Minibinder design against cinnamyl-alcohol dehydrogenase

A single valine on a strand of cinnamyl-alcohol dehydrogenase met the starting binder in two ways, pairing with a binder strand through its backbone while also lying against a binder helix. The target enzyme came from flowering plants (Mesangiospermae), and the binder was a 93-residue miniprotein. All structures were computer models, and every effect on binding was predicted by scoring them rather than measured.

Target sequence, possibly one domain of the enzyme: MDGETGSCLGWAARDPSGVLSPHRFNRRVVGDDDVSLRITHCGVCFADYSWTRNKMGDSNYPLVPGHEIVGIVTEVGSNIKRFKIGDHVGVGTYVNSCRDCQYCNEKQEVHCSKGSVFTFNGLDSDGTITKGGYSSYIVVHERQGFLLLRFIKFRGVS

Starting binder sequence: GPQDRPVRITLFVNDAGREEVHTMDVTVADLPQFIADFERDYGGKVSPGDVRFLVDMTSLREENSPVGIVLNVIQAIDQLLERQEEERRRRAQ

In silico complex, binder last:
């Protein structure tokens, strides 16, 4: 049986045709300020179409799209107080920041002076290209996650 | 078997402040009818910001290679909605 290896199963485009196929890879290790989410759902948006087909000219393949993520916390870093295992969490456009600039220190990570890290096709702090929510789990900085209230469950039906 | 496993999709439509939520199981064989139904029901009737597709990622398996095709079709429908809204804005000018 020939195949890619890795603990995360995703769906990646491999060229500008945008055709998605299975792709296994590893996520970064959960750091002190990170959380890991088992992904239950991912929304579909125009960015998924654009980047899988290299419409912006800067796509890095294999490309795993998806930045409208809903998941359940499975692991928390040692500094995490906002989340606990079992919490329902959403993740949007960004998964990381520099963590130490004026904006990051003022809880305005989206204005990070060194650039926020996109959920997919971004350059993470460890030099890797981020892979998004069309996958089984994701590791994000805790400030980029938000708790989902029980009125707005990720399953959508009340 | 697992190679025919459907993809569970939830469609959220906000029609003038009224939220519709539709959950369905879509296989590769269902795709032509799914697209036709979507275009019939919502084509030109809603704005892109009023429609969201949510894919159940827990339903996906490595052996379900046609699943990538289903995901691509959903992406294309989302792109179609964006083009229709752009054209609608252009006509209003």
């Amino acid at each position: 049986m020939d195949g890619e290896t890795g603990s995360c199963l995703g769906w990646a485009a491999r060229d500008p045709s945008g055709v998605l196929s299975p792709h296994r890879f590893n996520r970064r290790v959960v750091g002190d300020d990170d959380v890991s989410l088992r992904i239950t759902h991912c929304g579909v948006c125009f960015a998924d179409y654009s980047w899988t087909r290299n419409k912006m000219g800067d796509s890095n393949y294999p490309l795993v799209p998806g930045h409208e993520i809903v998941g359940i916390v499975t692991e928390v870093g040692s500094n995490i107080k906002r989340f606990k295992i079992g919490d329902h969490v959403g993740v949007g456009t960004y998964v990381n920041s520099c963590r130490d600039c004026q904006y990051c220190n003022e809880k305005q990570e989206v204005h990070c002076s060194k650039g926020s890290v996109f959920t997919f096709n971004g350059l993470d702090s460890d030099g890797t290209i981020t892979k998004g929510g069309y996958s089984s789990y994701i590791v994000v900085h805790e400030r980029q996650g938000f708790l989902l209230l029980r009125f707005i469950k990720f399953r959508g039906v009340s | 078997g697992p190679q025919d496993r459907p993809v569970r999709i939830t469609l959220f439509v906000n029609d003038a402040g009224r939220e519709e939520v539709h959950t369905m199981d879509v296989t590769v064989a269902d795709l032509p009818q799914f697209i036709a139904d979507f275009e019939r029901d919502y084509g030109g009737k809603v704005s892109p910001g009023d429609v969201r597709f949510l894919v159940d990622m827990t339903s996906l398996r490595e052996e379900n290679s046609p699943v990538g095709i289903v995901l691509n079709v959903i992406q294309a429908i989302d792109q179609l909605l964006e083009r229709q809204e752009e054209e609608r804005r252009r006509r209003a000018q």

The binder's third strand and the following loop made backbone hydrogen bonds from F53, V55 and M57 to target V44, C42 and T40, respectively. Its second helix ran across target L20, Y134, V44, Y49 and F46. Each variant was built on the best design so far, the incumbent, and compared with it.

With F12R in the first strand and F53P in the third, the modelled interface deteriorated sharply. Binder F12 had made no steady contact, and arginine only grazed target I152. Proline kept a backbone hydrogen bond to target V44 but lost the phenylalanine's packing there, and the binder shifted. Proline generally suits strands poorly, although neither swap was tested alone.

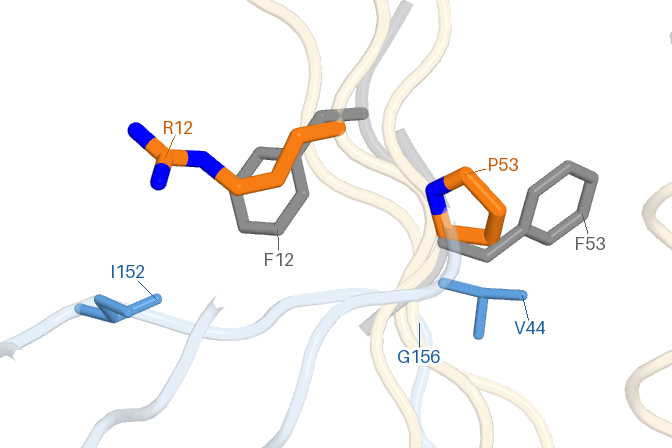
F53P and F12R near target V44 and I152, with old side chains gray, new ones orange and target residues blue. Only one of the repeated predictions is pictured each time, with dashes for its possible hydrogen bonds; the text goes by what most predictions agree on, which may be fewer bonds.

The variant combining M57L in the loop with Q79E in the second helix scored above the start and became the incumbent. Methionine had touched target I39 through C42 and Y134; leucine kept the backbone bond to T40 but packed more narrowly, on H41. Glutamate retained the glutamine's contact with target Y49 and added F46. Either swap could have supplied the gain.

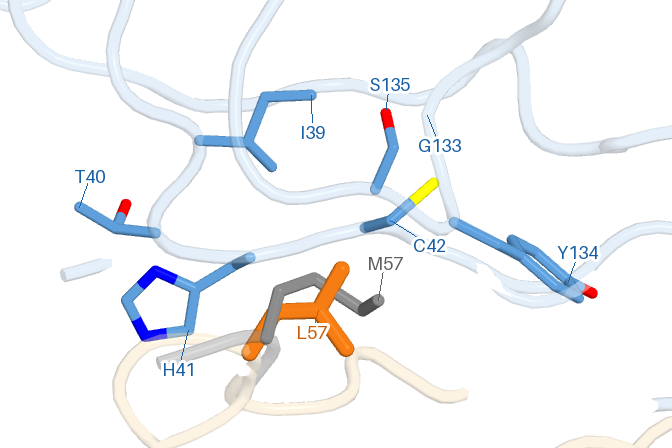
M57L beside target I39, T40, H41, C42 and Y134.

Pairing F12Y with L71R gave a variant that scored far below the incumbent. The tyrosine found no steady partner. In the second helix, binder L71 had rested on target Y134, whereas arginine lay against V19, and the binder moved. Losing a nonpolar contact with the aromatic ring was a plausible cause.

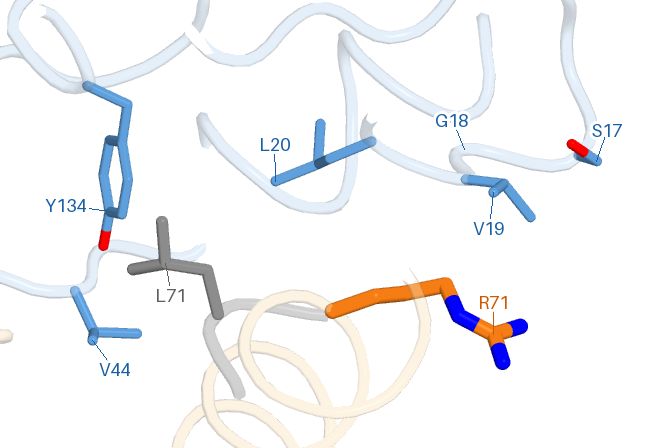
L71R with target V19, L20 and Y134.

The neighbouring helix swaps L71I and N72L made the modelled interface deteriorate. Isoleucine still reached target Y134 and added L20. Binder N72 had hydrogen-bonded to the backbone of target G18 and L20, which a leucine side chain cannot do, and L72 simply leaned on V19 and L20. Binder Q75 also lost its bond to target Y134. The added nonpolar contact apparently did not repay the lost hydrogen bonds.

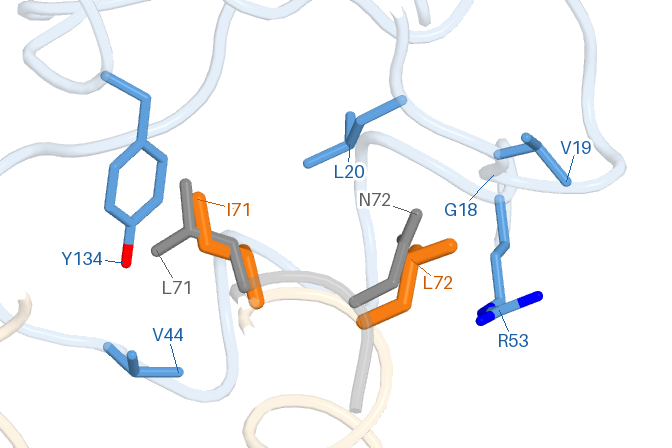
N72L and L71I near target G18, V19, L20 and Y134.

I74H, alone in the second helix, scored below the incumbent. Both side chains touched target V44, but histidine is more polar and differently shaped, and it probably matched the valine less well. The hydrogen bond from binder Q75 to target Y134 disappeared here too.

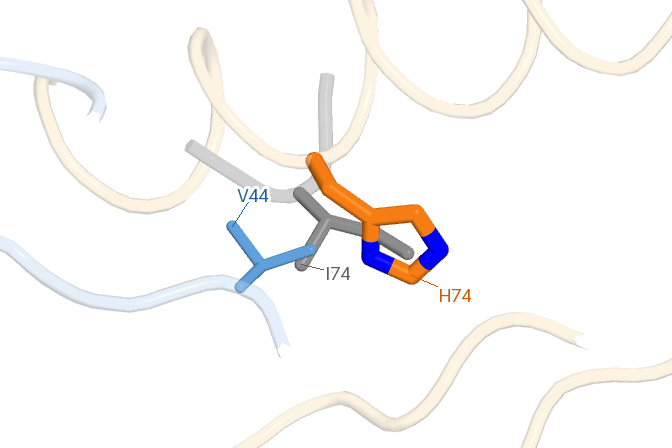
I74H next to target V44.

At the adjacent helix position, Q75M improved the modelled interface and was carried forward. Glutamine had hydrogen-bonded to target R53 and Y134. Methionine gave up those bonds, stayed against target D48 and Y49, and added packing with L20 and Y134, suggesting that this patch preferred a flexible nonpolar chain. Farther along, binder D78 reached target F46, and binder E82 formed a salt bridge with target K55.

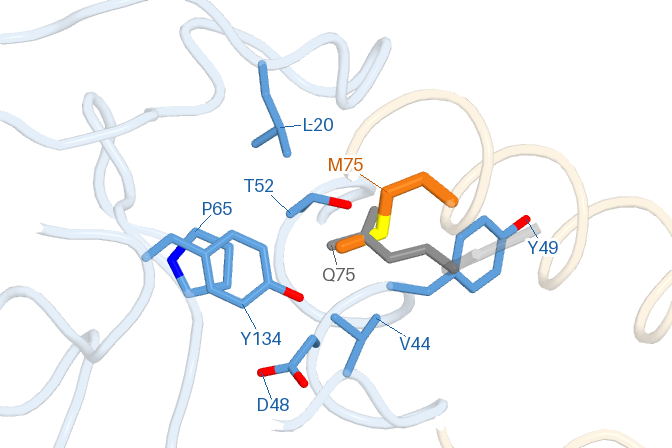
Q75M among target L20, D48, Y49 and Y134.

When G68F was made earlier in the same helix, the variant scored far below the new incumbent. Glycine had only brushed target W11, and phenylalanine packed against it. However, binder D78 and E82 lost contacts with target F46, Y49 and K55. A bulky ring at one end of the helix may have unseated the other.

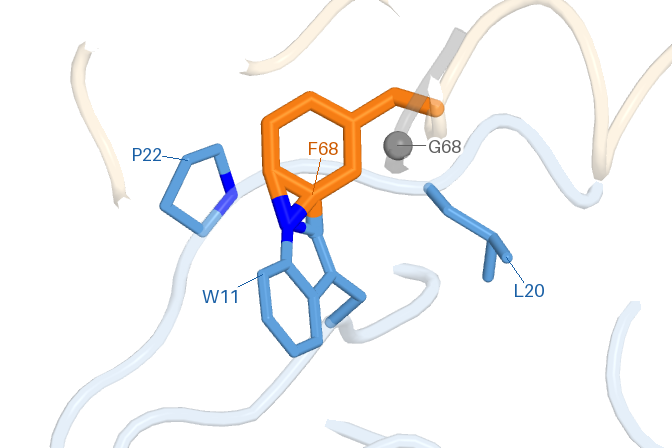
G68F with target W11, L20 and P22.

P48H and L71E together caused a large deterioration in the modelled interface. Histidine lost the loop proline's contact with target F46. Glutamate left target Y134, the leucine's partner, for a salt bridge with R53 as the binder changed position. The new charge pair seemed a poor trade for the nonpolar contacts, though the blame could not be divided.

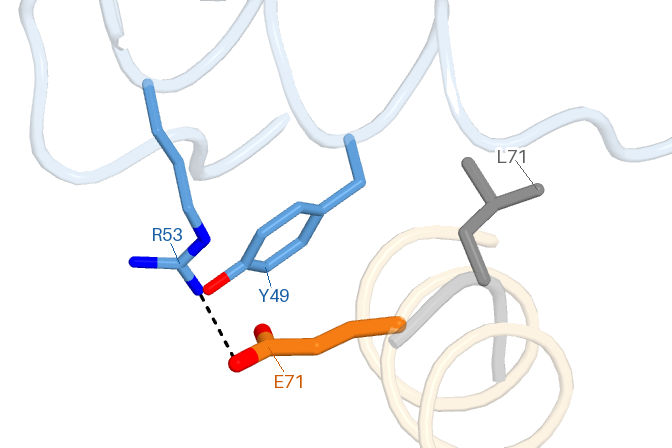
L71E near target Y49 and R53, with the old binder laid onto the new pose.

A variant carrying T23Y in the second strand and E62I in the loop scored far below the incumbent. Tyrosine reached target F154, where threonine had no steady partner, and isoleucine met target L9, W11 and S136, where glutamate had only skimmed L9. Those local gains did not explain the result. Losses elsewhere may have mattered, as binder P48, E63 and M75 parted from target F46, P22 and Y134, respectively.

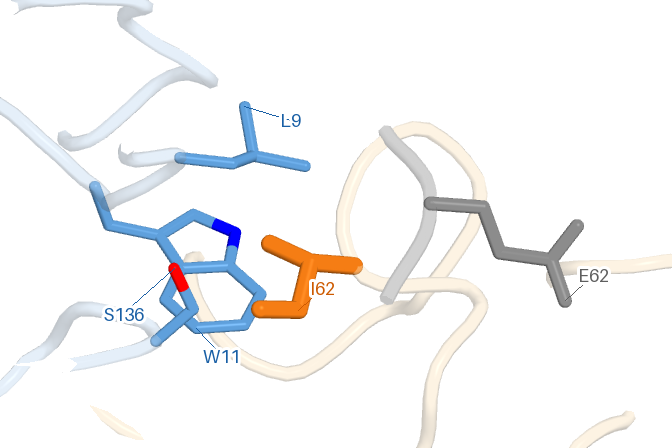
E62I beside target L9, W11 and S136.

The reversal L57M was combined with M75E, and the modelled interface deteriorated greatly. Binder M57 recovered its broad contacts, including target I39 and Y134. Glutamate at 75 hydrogen-bonded to target Y134 but lost the methionine's packing with L20, Y49 and Y134, and it put a negative charge against target D48. That made M75E the likelier cause.

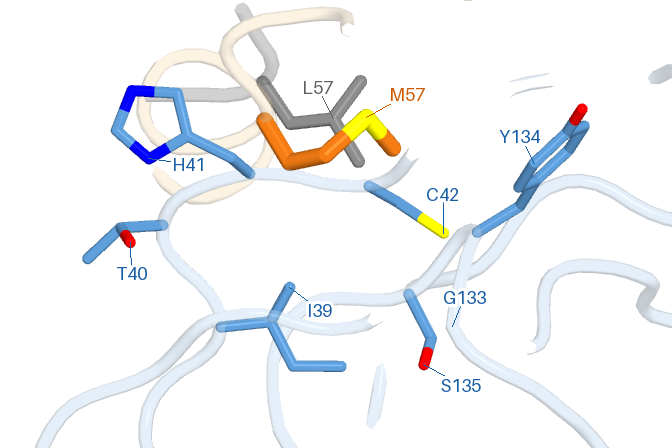
L57M among target I39, T40, H41, C42 and Y134.

With L54E in the third strand and D78F in the second helix, the modelled interface improved, and both swaps entered the incumbent. Glutamate kept the leucine's contact with target H41 but not C42. Aspartate had lain against target F46 and Y49; phenylalanine covered both and extended to V44 and C45. A ring probably suited this largely nonpolar surface better than a carboxylate, which is costly to shield from water.

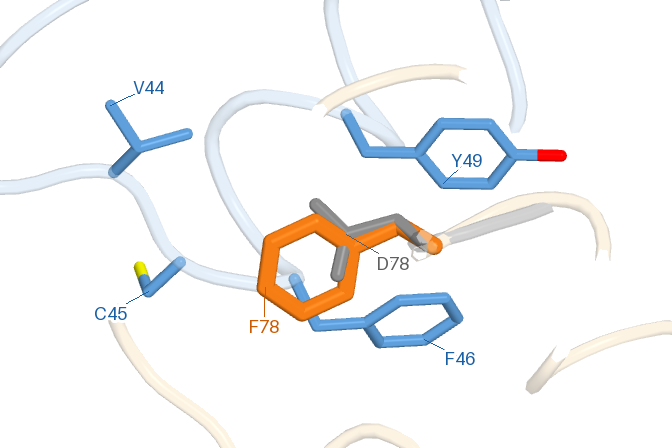
D78F against target V44, C45, F46 and Y49.

The loop swaps L60F and R61K scored about level with the incumbent and were not kept. Phenylalanine added target G10 to the leucine's contacts with L9, W11 and S135. Binder R61 had sat near the similarly charged target R38, while lysine only grazed L9. Any benefit may have been offset by binder L57 leaving target C42.

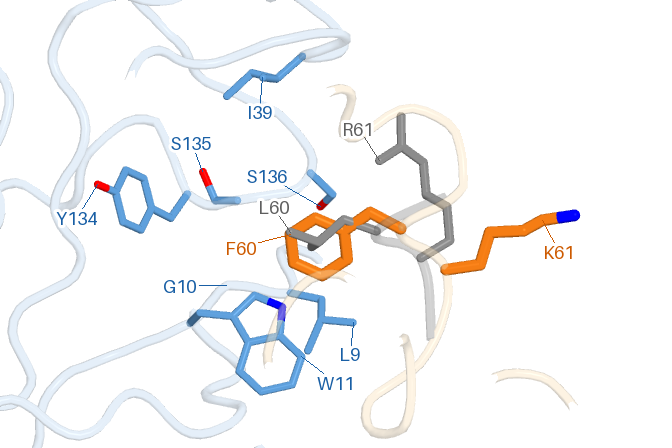
L60F and R61K with target L9, G10, W11 and S135.

F12W left the modelled interface essentially unchanged, so the incumbent stood. Neither ring at this first-strand position made steady contact with the target. This tolerance hinted that the earlier losses involving position 12 owed more to the accompanying swaps.

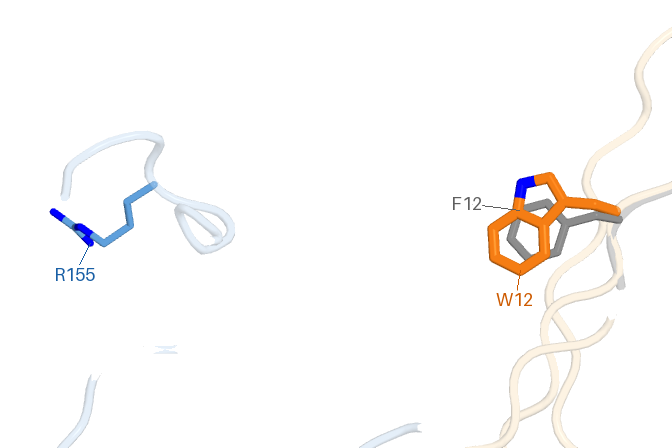
F12W shown with target R155.

Swapping in V21N and R52E made no appreciable difference to the modelled interface, and neither was retained. Position 21, in the second strand, had no steady target contact either way. In the third strand, arginine had lightly touched target V44, C45 and E68. Glutamate settled against C45 but brought its negative charge near E68, effects that may have cancelled.

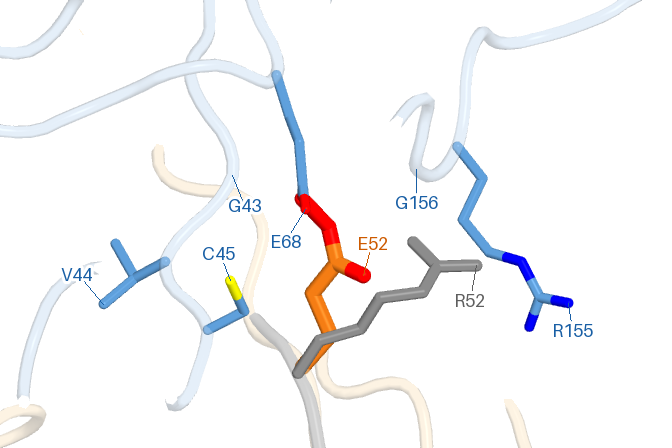
R52E near target V44, C45 and E68.

The variant with M24F and E54Q scored on a par with the incumbent, which stayed. Neither side chain at second-strand position 24 engaged the target, and glutamine lay on target H41 just as glutamate had. The charge at binder position 54 therefore appeared dispensable.

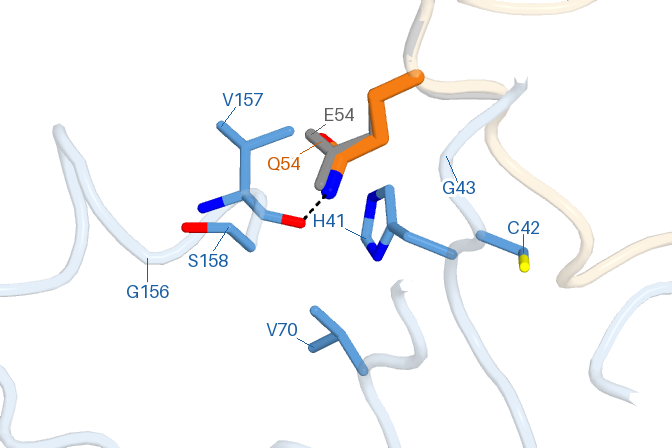
E54Q beside target H41 and C42.

F78D restored the original aspartate, and the modelled interface deteriorated. Contacts with target F46 and Y49 survived, but those with V44 and C45 were lost. Because binder E54 stayed in place, this variant isolated the value of the phenylalanine, which remained in the incumbent.

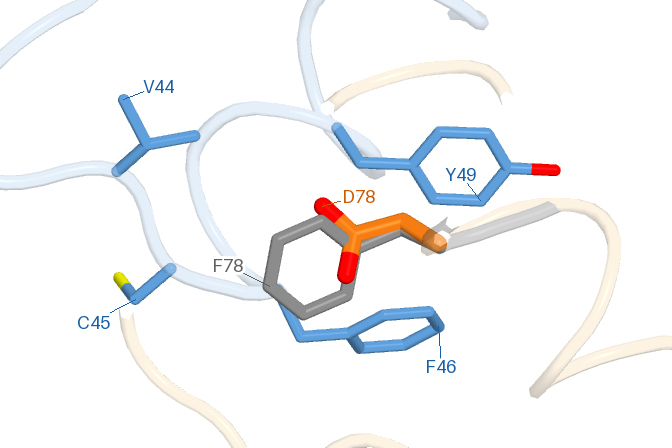
F78D with target V44, C45, F46 and Y49.

In the third strand, V55M scored about the same as the incumbent and was set aside. The backbone bond to target C42 persisted, and the longer side chain reached V44. Binder T58 gained a backbone bond to target T40, but binder L57 lost its packing with target H41 and C42. Contact seemed to have been redistributed with little net benefit.

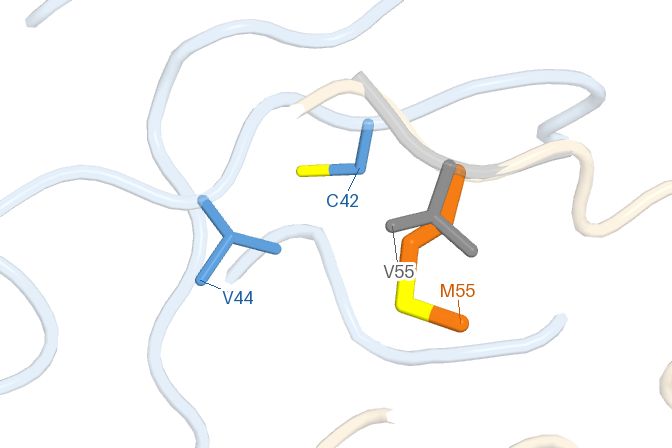
V55M next to target C42 and V44.

Under R61I and L71Q, the modelled interface deteriorated steeply. Isoleucine removed the positive charge near target R38 and met L9, S135 and S136. Glutamine lost the leucine's hold on target Y134 and scarcely reached V19 and L20. The binder shifted, and its L60 came away from target L9 and W11. As in the other variants with a polar residue at 71, a second swap clouded the cause, but the recurring pattern pointed to that position.

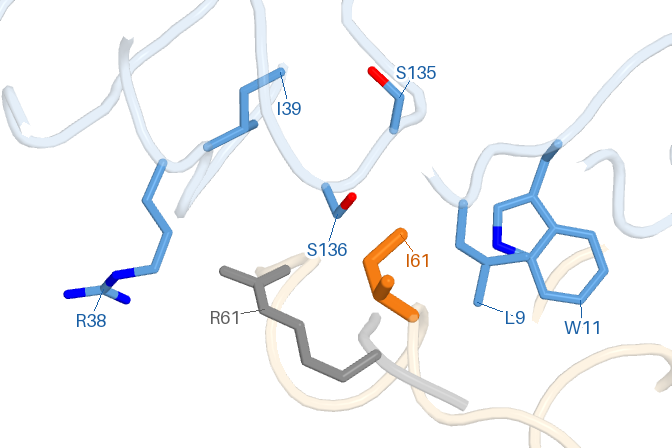
R61I among target L9, R38, S135 and S136.

The best design overall carried L54E, M57L, Q75M, D78F and Q79E. It scored far above the start, and its interface was predicted with confidence.

Final binder sequence: GPQDRPVRITLFVNDAGREEVHTMDVTVADLPQFIADFERDYGGKVSPGDVRFEVDLTSLREENSPVGIVLNVIMAIFELLERQEEERRRRAQ

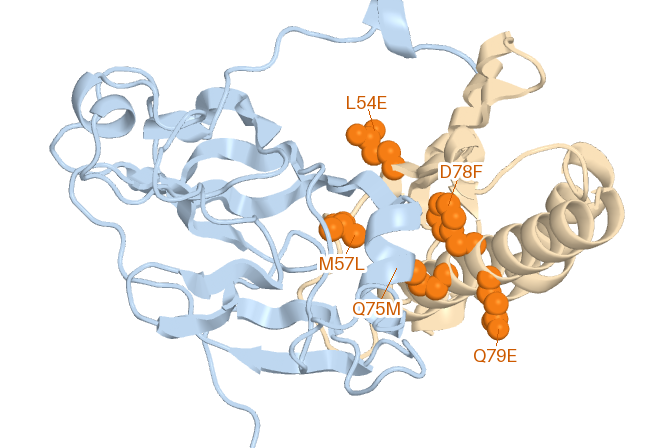
The whole final complex, with the target pale blue, the binder pale orange and side chains that differ from the start as orange spheres.

The predictions favored a binder that paired its backbone at positions 53, 55 and 57 with target V44, C42 and T40, and laid a mostly nonpolar helix face alongside. On that face they favored leucine at 71 against target Y134, isoleucine at 74 against target V44, methionine at 75 among target L20, Y49 and Y134, and phenylalanine at 78 across target V44, C45, F46 and Y49. Single swaps supported the choices at 74, 75 and 78, while the case for 71 rested on paired swaps. Polar residues bordered this face, with binder N72 bonding to the backbone of target L20, and binder E79 and E82 forming salt bridges with target R53 and K55, although none was tested alone.

The predictions argued against a bulky ring at binder position 68 and polar side chains at 71, 74, 75 or 78. Less certainly, they disfavored proline in the pairing strand and the loss of hydrogen bonding at 72. Extra packing around target L9 and W11 never produced a better variant, and it repeatedly came with the loss of contacts elsewhere.